The target is a plasmid stabilization system protein from Pseudomonadota.

Target sequence: MKPAVFHPEALAELQEQAVFYEERSAGLGERFAVQVEAAVSLAVSMPGIGSPYRHGTRRVLPKDFPHSVVYREMADSLVILAVAPFKRKPAYWRHRK

Starting minibinder sequence: MSRRDRRIIRRRLRRFRRRASRAVERALRRGRSLREIFFVIVRALLEFVRPIRRSIPSDEVREELARLALEEASRLEEEVFRR

Predicted starting complex, target first:
């Protein structure tokens, strides 16, 4: 399996979004992080499982949360480009490499 | 923000830094992947944030603590990433 590599802005999104959920309800941020981790693990183990998406990417959806884990498979890694809320502008992450 | 509030912030943030750094060091010693270490940092962050809702009545202090903890997590990530 190829290693997953987070773009720094995707990692910041994960942290900020998890804190946001935890501040709303104890344990909700933890559930969000668990579902993102599961989605990333699925993409690493089966890179083709994600739906084709914009700009040569694929996406998988964390269960029960309105976010997309946007990734691109590279020769030596699977790059996580975004943990994108559904409400953000489409492909706001398109310049991330 | 009061002098007491600043002391609370400093104390809590120092505790977060120690706990998060220890968790990362333990994960590194166990040979965890970079991805796994990033999720260790997220968990440390959430463990820090969770009790603040109940124990800090001031919205201003809670918001500042969350902001500073996110900054510390980012610094810790950068340190890990450079290894």
């Amino acid at each position: 399996m190829k290693p997953a590599v987070f773009h720094p802005e995707a990692l910041a999104e994960l942290q900020e979004q998890a804190v946001f959920y935890e501040e709303r309800s104890a344990g909700l941020g933890e559930r969000f992080a668990v579902q993102v981790e599961a989605a990333v693990s699925l993409a690493v183990s089966m890179p083709g499982i994600g739906s084709p998406y914009r700009h040569g990417t694929r996406r998988v959806l964390p269960k029960d949360f309105p976010h997309s884990v946007v990734y691109r498979e590279m020769a030596d890694s699977l790059v996580i480009l975004a943990v994108a809320p559904f409400k953000r502008k489409p492909a706001y992450w398109r310049h991330r490499k | 923000m009061s002098r007491r509030d600043r002391r609370i912030i400093r104390r809590r943030l120092r505790r977060f830094r120690r706990r998060a750094s220890r968790a990362v060091e333990r994960a590194l010693r166990r040979g965890r992947s970079l991805r796994e270490i990033f999720f260790v940092i997220v968990r440390a962050l959430l463990e820090f944030v969770r009790p603040i809702r109940r124990s800090i009545p001031s919205d201003e202090v809670r918001e500042e603590l969350a902001r500073l903890a996110l900054e510390e997590a980012s610094r810790l990530e950068e340190e890990v990433f450079r290894r």

Every structure and outcome here is a computed prediction, with no measurement of affinity behind it.

## Variant 1: positions 46 and 66

The binder's Leu46 goes to Phe and Ala66 to Gly. Leu46, in helix 2, lies against target Ala18, Val19, Glu22, Gly29 and Glu30, while Ala66, in helix 3, only grazes Val19 and Glu23.

The pair is predicted to be very harmful, and the starting design remains the incumbent. No reliable bound arrangement emerges. The ring may be too bulky for the site, and glycine may loosen helix 3, but the effects cannot be separated.

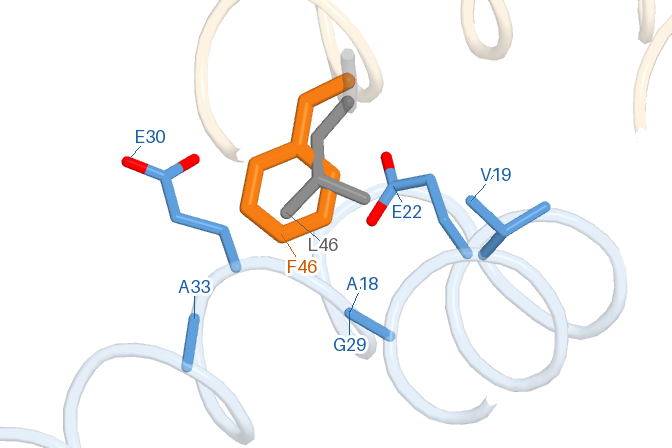
Leu46 to Phe near target Ala18, Val19, Glu22, Gly29, Glu30 and Ala33, with the old side chain gray, the new one orange and target residues blue. Throughout, dashed lines are the polar contacts of just the one model drawn; the text goes by what most predictions agree on, which may be fewer bonds.

## Variant 2: position 63

Glu63 to Arg reverses a charge on binder helix 3, where the glutamate has no lasting contact with the target.

The mutation is predicted to be harmless but brings no gain, so it is not kept. Arginine also fails to engage the target, which probably explains why the charge matters so little.

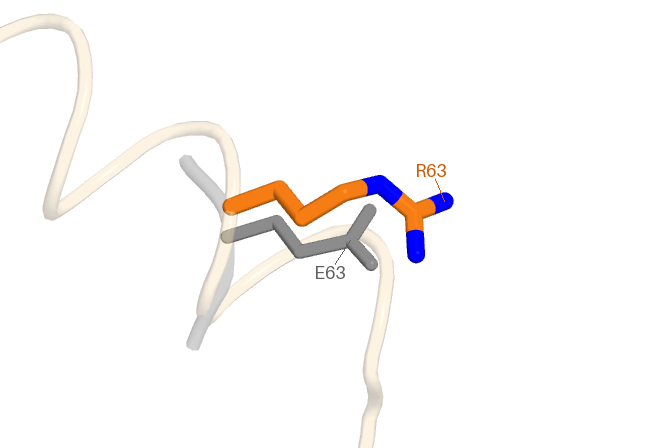
Glu63 to Arg, with no target residue near enough to be drawn.

## Variant 3: positions 43 and 46

Arg43 to Tyr and Leu46 to Glu both alter binder helix 2. Arg43 forms a salt bridge with target Glu37, and Leu46 covers the patch around target Ala18 and Gly29.

This variant is predicted to be severely harmful and is dropped. The binder has no dependable placement, so new contacts cannot be read. Plausibly, losing a salt bridge and putting a carboxylate between target Glu22 and Glu30 both work against an acidic surface.

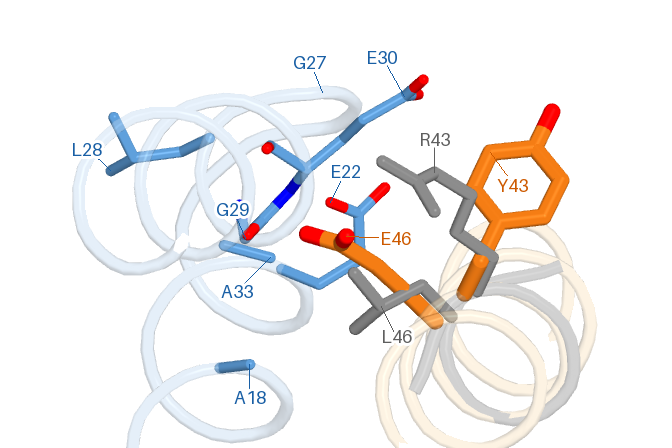
Leu46 to Glu and Arg43 to Tyr, laid onto the earlier design's pose, with target Ala18, Glu22, Gly27, Leu28, Gly29, Glu30 and Ala33.

## Variant 4: positions 39 and 46

Two binder side chains shrink, Phe39 to Leu and Leu46 to Val. Phe39, in helix 2, nestles among target Phe6, Leu14, Val36 and Glu37, and Leu46 reaches from Ala18 and Val19 across to Glu30.

Together they are predicted to be very harmful, and the incumbent stands. Leu39 touches only target Glu37, Val46 loses Ala18 and Val19, and binder Arg43 gives up its salt bridge to Glu37. Leaving the hydrophobic pocket at 39 underfilled is a likely cause, though this variant does not isolate it.

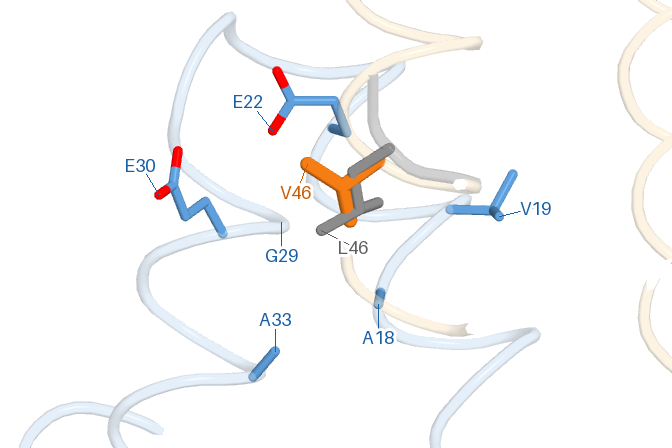
Leu46 to Val with target Ala18, Val19, Glu22, Gly29, Glu30 and Ala33.

## Variant 5: positions 35 and 38

Early in binder helix 2, Arg35 goes to Phe and Phe38 to Leu. The arginine hydrogen-bonds to target Ser41, and the phenylalanine rests on target Leu11.

The combination is predicted to be helpful and becomes the incumbent. Phe35 lies across target Ala4, Phe6, Glu37 and Val40, Leu38 touches both Phe6 and Leu11, and binder Phe39 adds Ala33. Better coverage of the nonpolar surface around Phe6 may be the reason, with neither mutation credited alone.

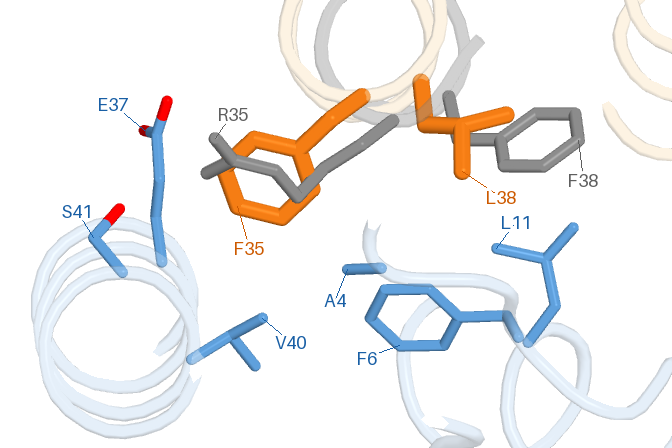
Arg35 to Phe and Phe38 to Leu with target Ala4, Phe6, Leu11, Glu37, Val40 and Ser41.

## Variant 6: position 38

Leu38 to Asp puts a short, charged binder side chain where leucine meets target Phe6 and Leu11.

It is predicted to be helpful, and Asp38 is carried forward. Aspartate keeps the same neighbors. Elsewhere, binder Phe35 leaves target Glu37, Arg50 leaves Ala26, and Glu77 loses its hydrogen bond to Gln15. These contacts do not explain the gain.

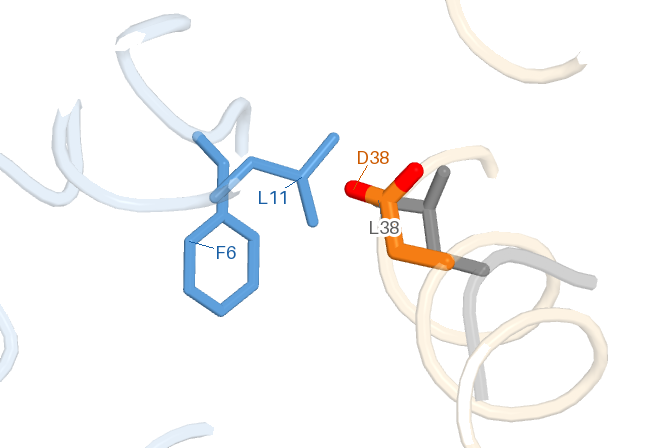
Leu38 to Asp beside target Phe6 and Leu11.

## Variant 7: position 39

Phe39 to Trp enlarges the binder ring that sits among target Phe6, Leu14, Ala33, Val36 and Glu37.

The prediction is neutral, and Phe39 stays. Tryptophan touches the same residues, while binder Phe35 picks up target Ile80 and Glu77 regains its bond to Gln15. The pocket seems to accept a larger aromatic without rewarding it.

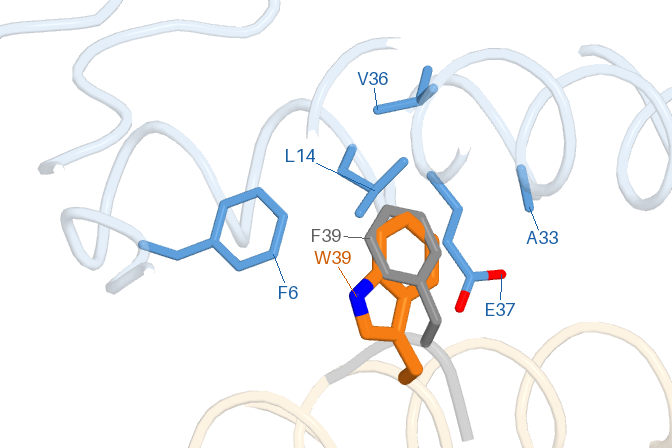
Phe39 to Trp among target Phe6, Leu14, Ala33, Val36 and Glu37.

## Variant 8: position 39

Phe39 to Tyr adds a hydroxyl to the same binder ring, in the pocket lined by target Phe6, Leu14 and Val36.

This is predicted to be harmless, with no advantage over the incumbent, which stays. Tyr39 hydrogen-bonds to the backbone of target Ala33 and Glu37 but loses Val36. Binder Phe35 regains Glu37, and Leu45 slips off Val19. The new bonds may simply repay the cost of taking a hydroxyl out of water.

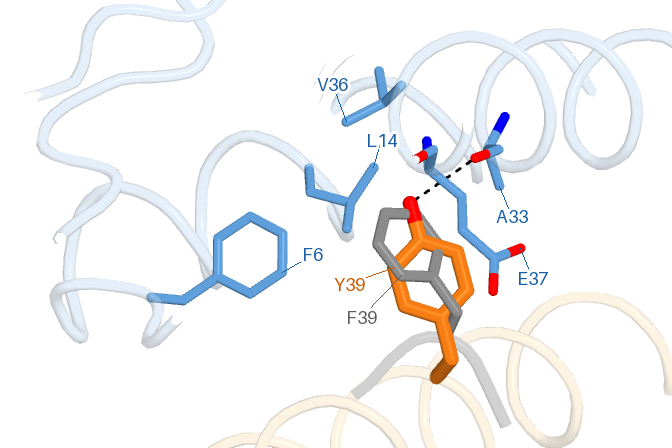
Phe39 to Tyr with target Phe6, Leu14, Ala33, Val36 and Glu37.

## Variant 9: positions 35 and 38

The binder's Phe35 goes to Ile and Asp38 back to Leu. In the incumbent, Phe35 spans target Ala4, Phe6, Val40, Ser41 and Val44, and Asp38 meets Phe6 and Leu11.

The pair is predicted to be harmful and is set aside. Ile35 reaches only Ala4, Leu38 keeps aspartate's neighbors, and binder Phe39 loses Phe6, though Arg50 recovers Ala26. Isoleucine may be too short, but undoing the favorable Asp38 mutation could itself account for the decline.

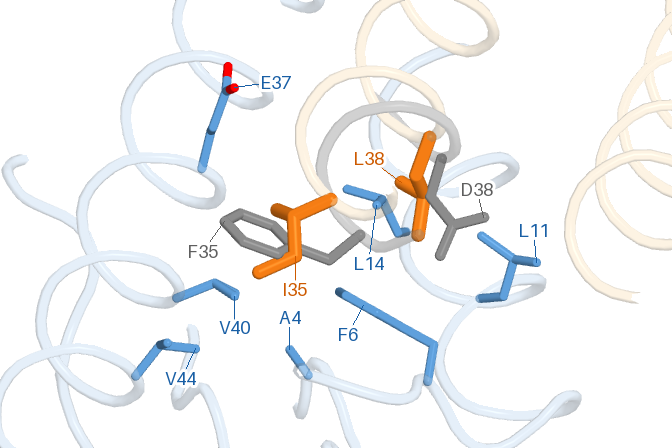
Phe35 to Ile and Asp38 to Leu with target Ala4, Phe6, Leu11, Leu14, Glu37, Val40 and Val44.

## Variant 10: position 35

Phe35 to Tyr modifies the binder ring lying between target Ala4 and Phe6 on a strand and Val40, Ser41 and Val44 on a helix.

Predicted to be harmless, it leaves the incumbent in place. Tyr35 keeps these contacts except Ser41, and binder Phe39 loses Ala33. The ring apparently does the same job, with no benefit from its hydroxyl.

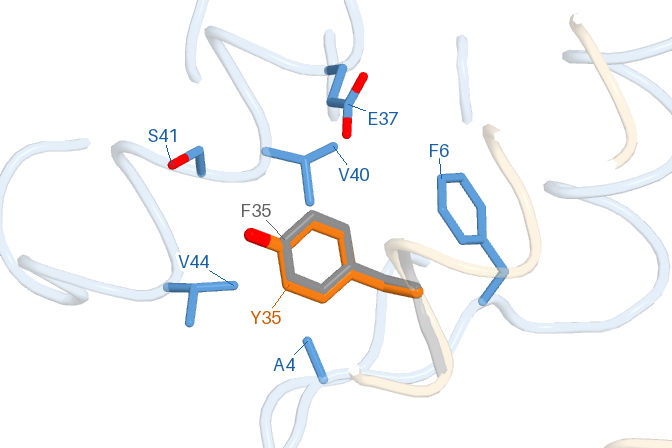
Phe35 to Tyr with target Ala4, Phe6, Glu37, Val40, Ser41 and Val44.

## Variant 11: position 74

Ser74 to Pro falls within binder helix 3, where the serine just brushes target Gln15.

The mutation is predicted to be harmful and is discarded. Pro74 has no stable target contact, and binder Leu45 loses Val19, although Arg43 gains Glu30 and Glu77 bonds to Gln15. Proline lacks the amide hydrogen needed for helical hydrogen bonding, so distortion of the helix is a reasonable inference.

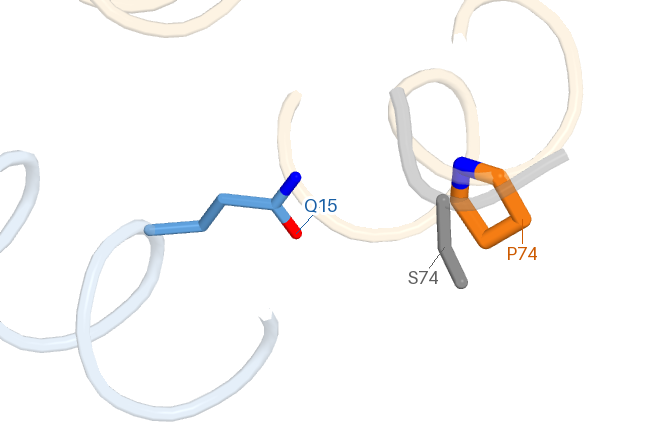
Ser74 to Pro near target Gln15.

## Variant 12: position 81

Phe81 to Met replaces a ring near the end of binder helix 3 that leans on target Val5.

The change is predicted to make no real difference, and Phe81 is retained. Methionine only skims Val5, while binder Arg43 gains contact with target Glu30. The peripheral Val5 contact probably contributes little.

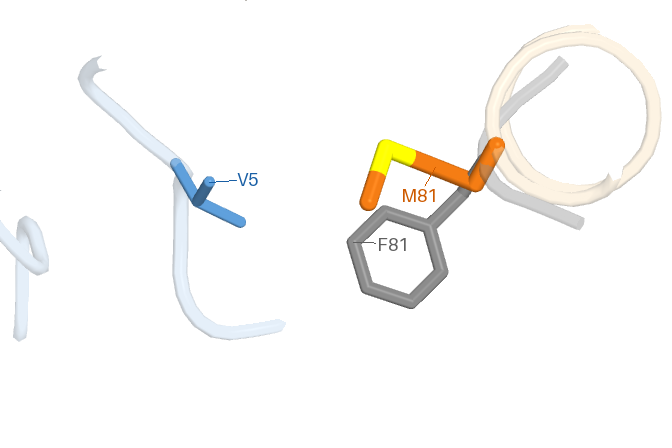
Phe81 to Met near target Val5.

## Variant 13: positions 46 and 50

Leu46 to Phe is paired with Arg50 to Lys, a turn further along binder helix 2. Leu46 touches target Ala18, Val19, Glu22, Gly29 and Glu30, and Arg50 lies against Glu22 and forms a salt bridge with it.

This variant is predicted to be strongly harmful and is not adopted. Phe46 trades Ala18 and Val19 for Ala33, Lys50 moves the salt bridge to Glu30, and binder Phe35 gains Glu37. Both variants carrying Phe46 fare badly, suggesting that the ring fits poorly, though each includes another mutation.

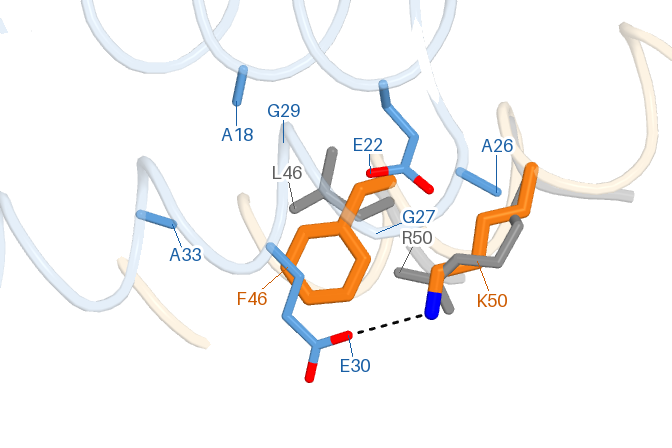
Leu46 to Phe and Arg50 to Lys with target Ala18, Glu22, Ala26, Gly27, Gly29, Glu30 and Ala33.

## Variant 14: position 49

Val49 to Arg brings a long, positive side chain to binder helix 2, where valine sits against target Val19 and Glu23.

It is predicted to be harmful, so Val49 stays. Arg49 keeps both neighbors and forms a salt bridge with Glu23, and binder Arg43 gains Glu30, but Leu70 loses Val19. An exposed salt bridge may not make up for disturbed nonpolar packing around Val19.

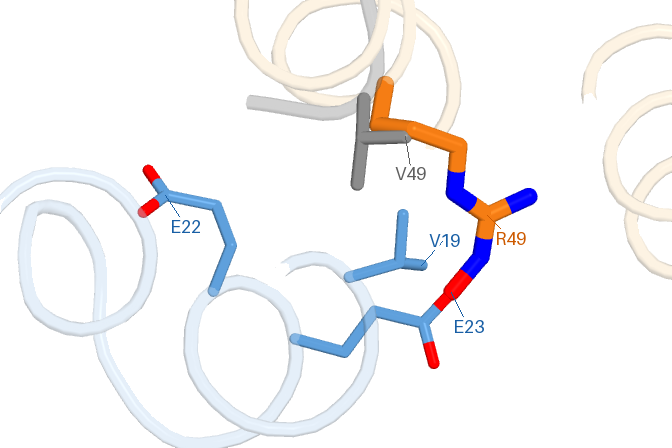
Val49 to Arg with target Val19, Glu22 and Glu23.

## Variant 15: position 35

Phe35 to Arg restores the binder's original residue, now alongside Asp38. The outgoing ring covers target Ala4, Phe6, Val40, Ser41 and Val44.

The reversal is predicted to be harmless, and the incumbent is unchanged. Arg35 rests on Val40 and hydrogen-bonds to Ser41, while binder Asp38 loses Phe6 and Phe39 loses Ala33. The polar contact may offset the lost packing, and the result cautions against crediting Phe35 alone for the gain in variant 5.

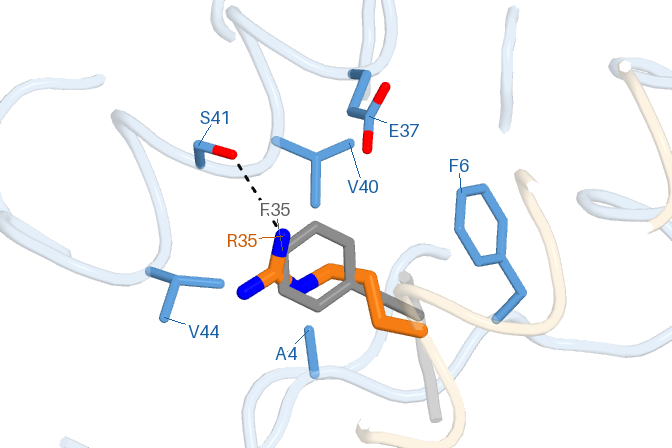
Phe35 to Arg with target Ala4, Phe6, Glu37, Val40, Ser41 and Val44.

## Variant 16: positions 46 and 77

The binder's Leu46 goes to Val, and Glu77, in helix 3, to Ser. Leu46 occupies the patch of target Ala18, Val19, Glu22, Gly29 and Glu30, and Glu77 lies against target Leu11.

The pair is predicted to be helpful and becomes the incumbent. Val46 keeps all of leucine's neighbors except Val19, Ser77 hydrogen-bonds to Gln15, and binder Phe39 extends to Val40. Smaller side chains may let the helices settle better, and removing a negative charge may suit this acidic face, but neither mutation is isolated. Val46 also appears in variant 4, which points toward Leu39 as the trouble there, although the backgrounds differ.

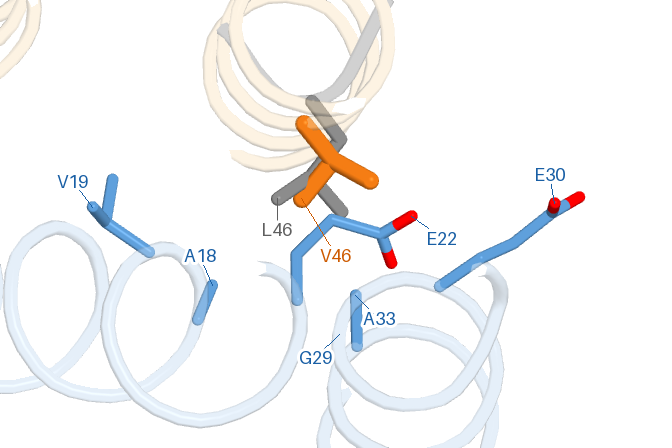
Leu46 to Val against target Ala18, Val19, Glu22, Gly29, Glu30 and Ala33.

## The final design

Variant 16 is the best overall, carrying Arg35 to Phe, Phe38 to Asp, Leu46 to Val and Glu77 to Ser. It is predicted to be far better than the starting design, and its interface is modelled with confidence.

Final sequence: MSRRDRRIIRRRLRRFRRRASRAVERALRRGRSLFEIDFVIVRALVEFVRPIRRSIPSDEVREELARLALEEASRLSEEVFRR

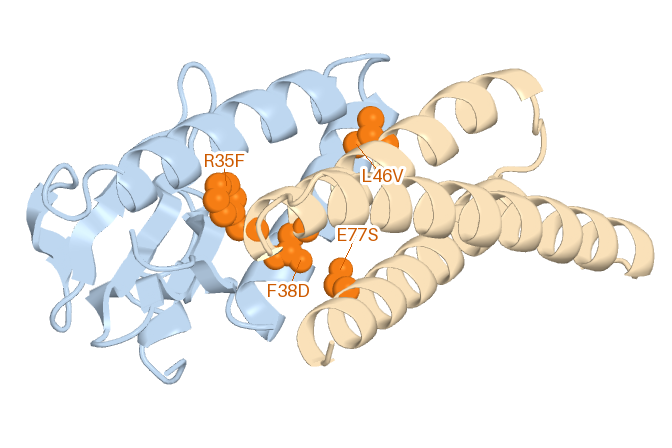
The whole final complex, with the target pale blue, the binder pale orange and side chains that differ from the start as orange spheres.

## What the target wants

The predictions favor a binder whose helix 2 carries most of the interface. Position 39 suits an aromatic, whether Phe, Tyr or Trp, in the pocket of target Phe6, Leu14 and Val36. Position 46 suits a compact aliphatic, Leu or Val, against target Ala18 and Gly29. Nonpolar binder residues cover the surface nearby, with Val42 on target Leu14 and Leu45, Val49 and Leu70 around Val19, though only Val49 is tested. Position 35 accepts Phe, Tyr or Arg, and position 38 does better with Asp than Leu for reasons that remain unclear.

Along the target's acidic edge, binder Arg43 pairs with Glu30, Arg50 pairs with Glu22 and Glu30, and Arg53 bonds to the backbone of Glu23. On helix 3, Ser77 offers a small polar partner for target Gln15, while positions 63 and 81 tolerate the changes tried.

The predictions disfavor proline at binder position 74 and arginine at 49, despite its added salt bridge. They also argue against Phe or Glu at 46 and Leu at 39, with less certainty because each is seen only alongside another mutation.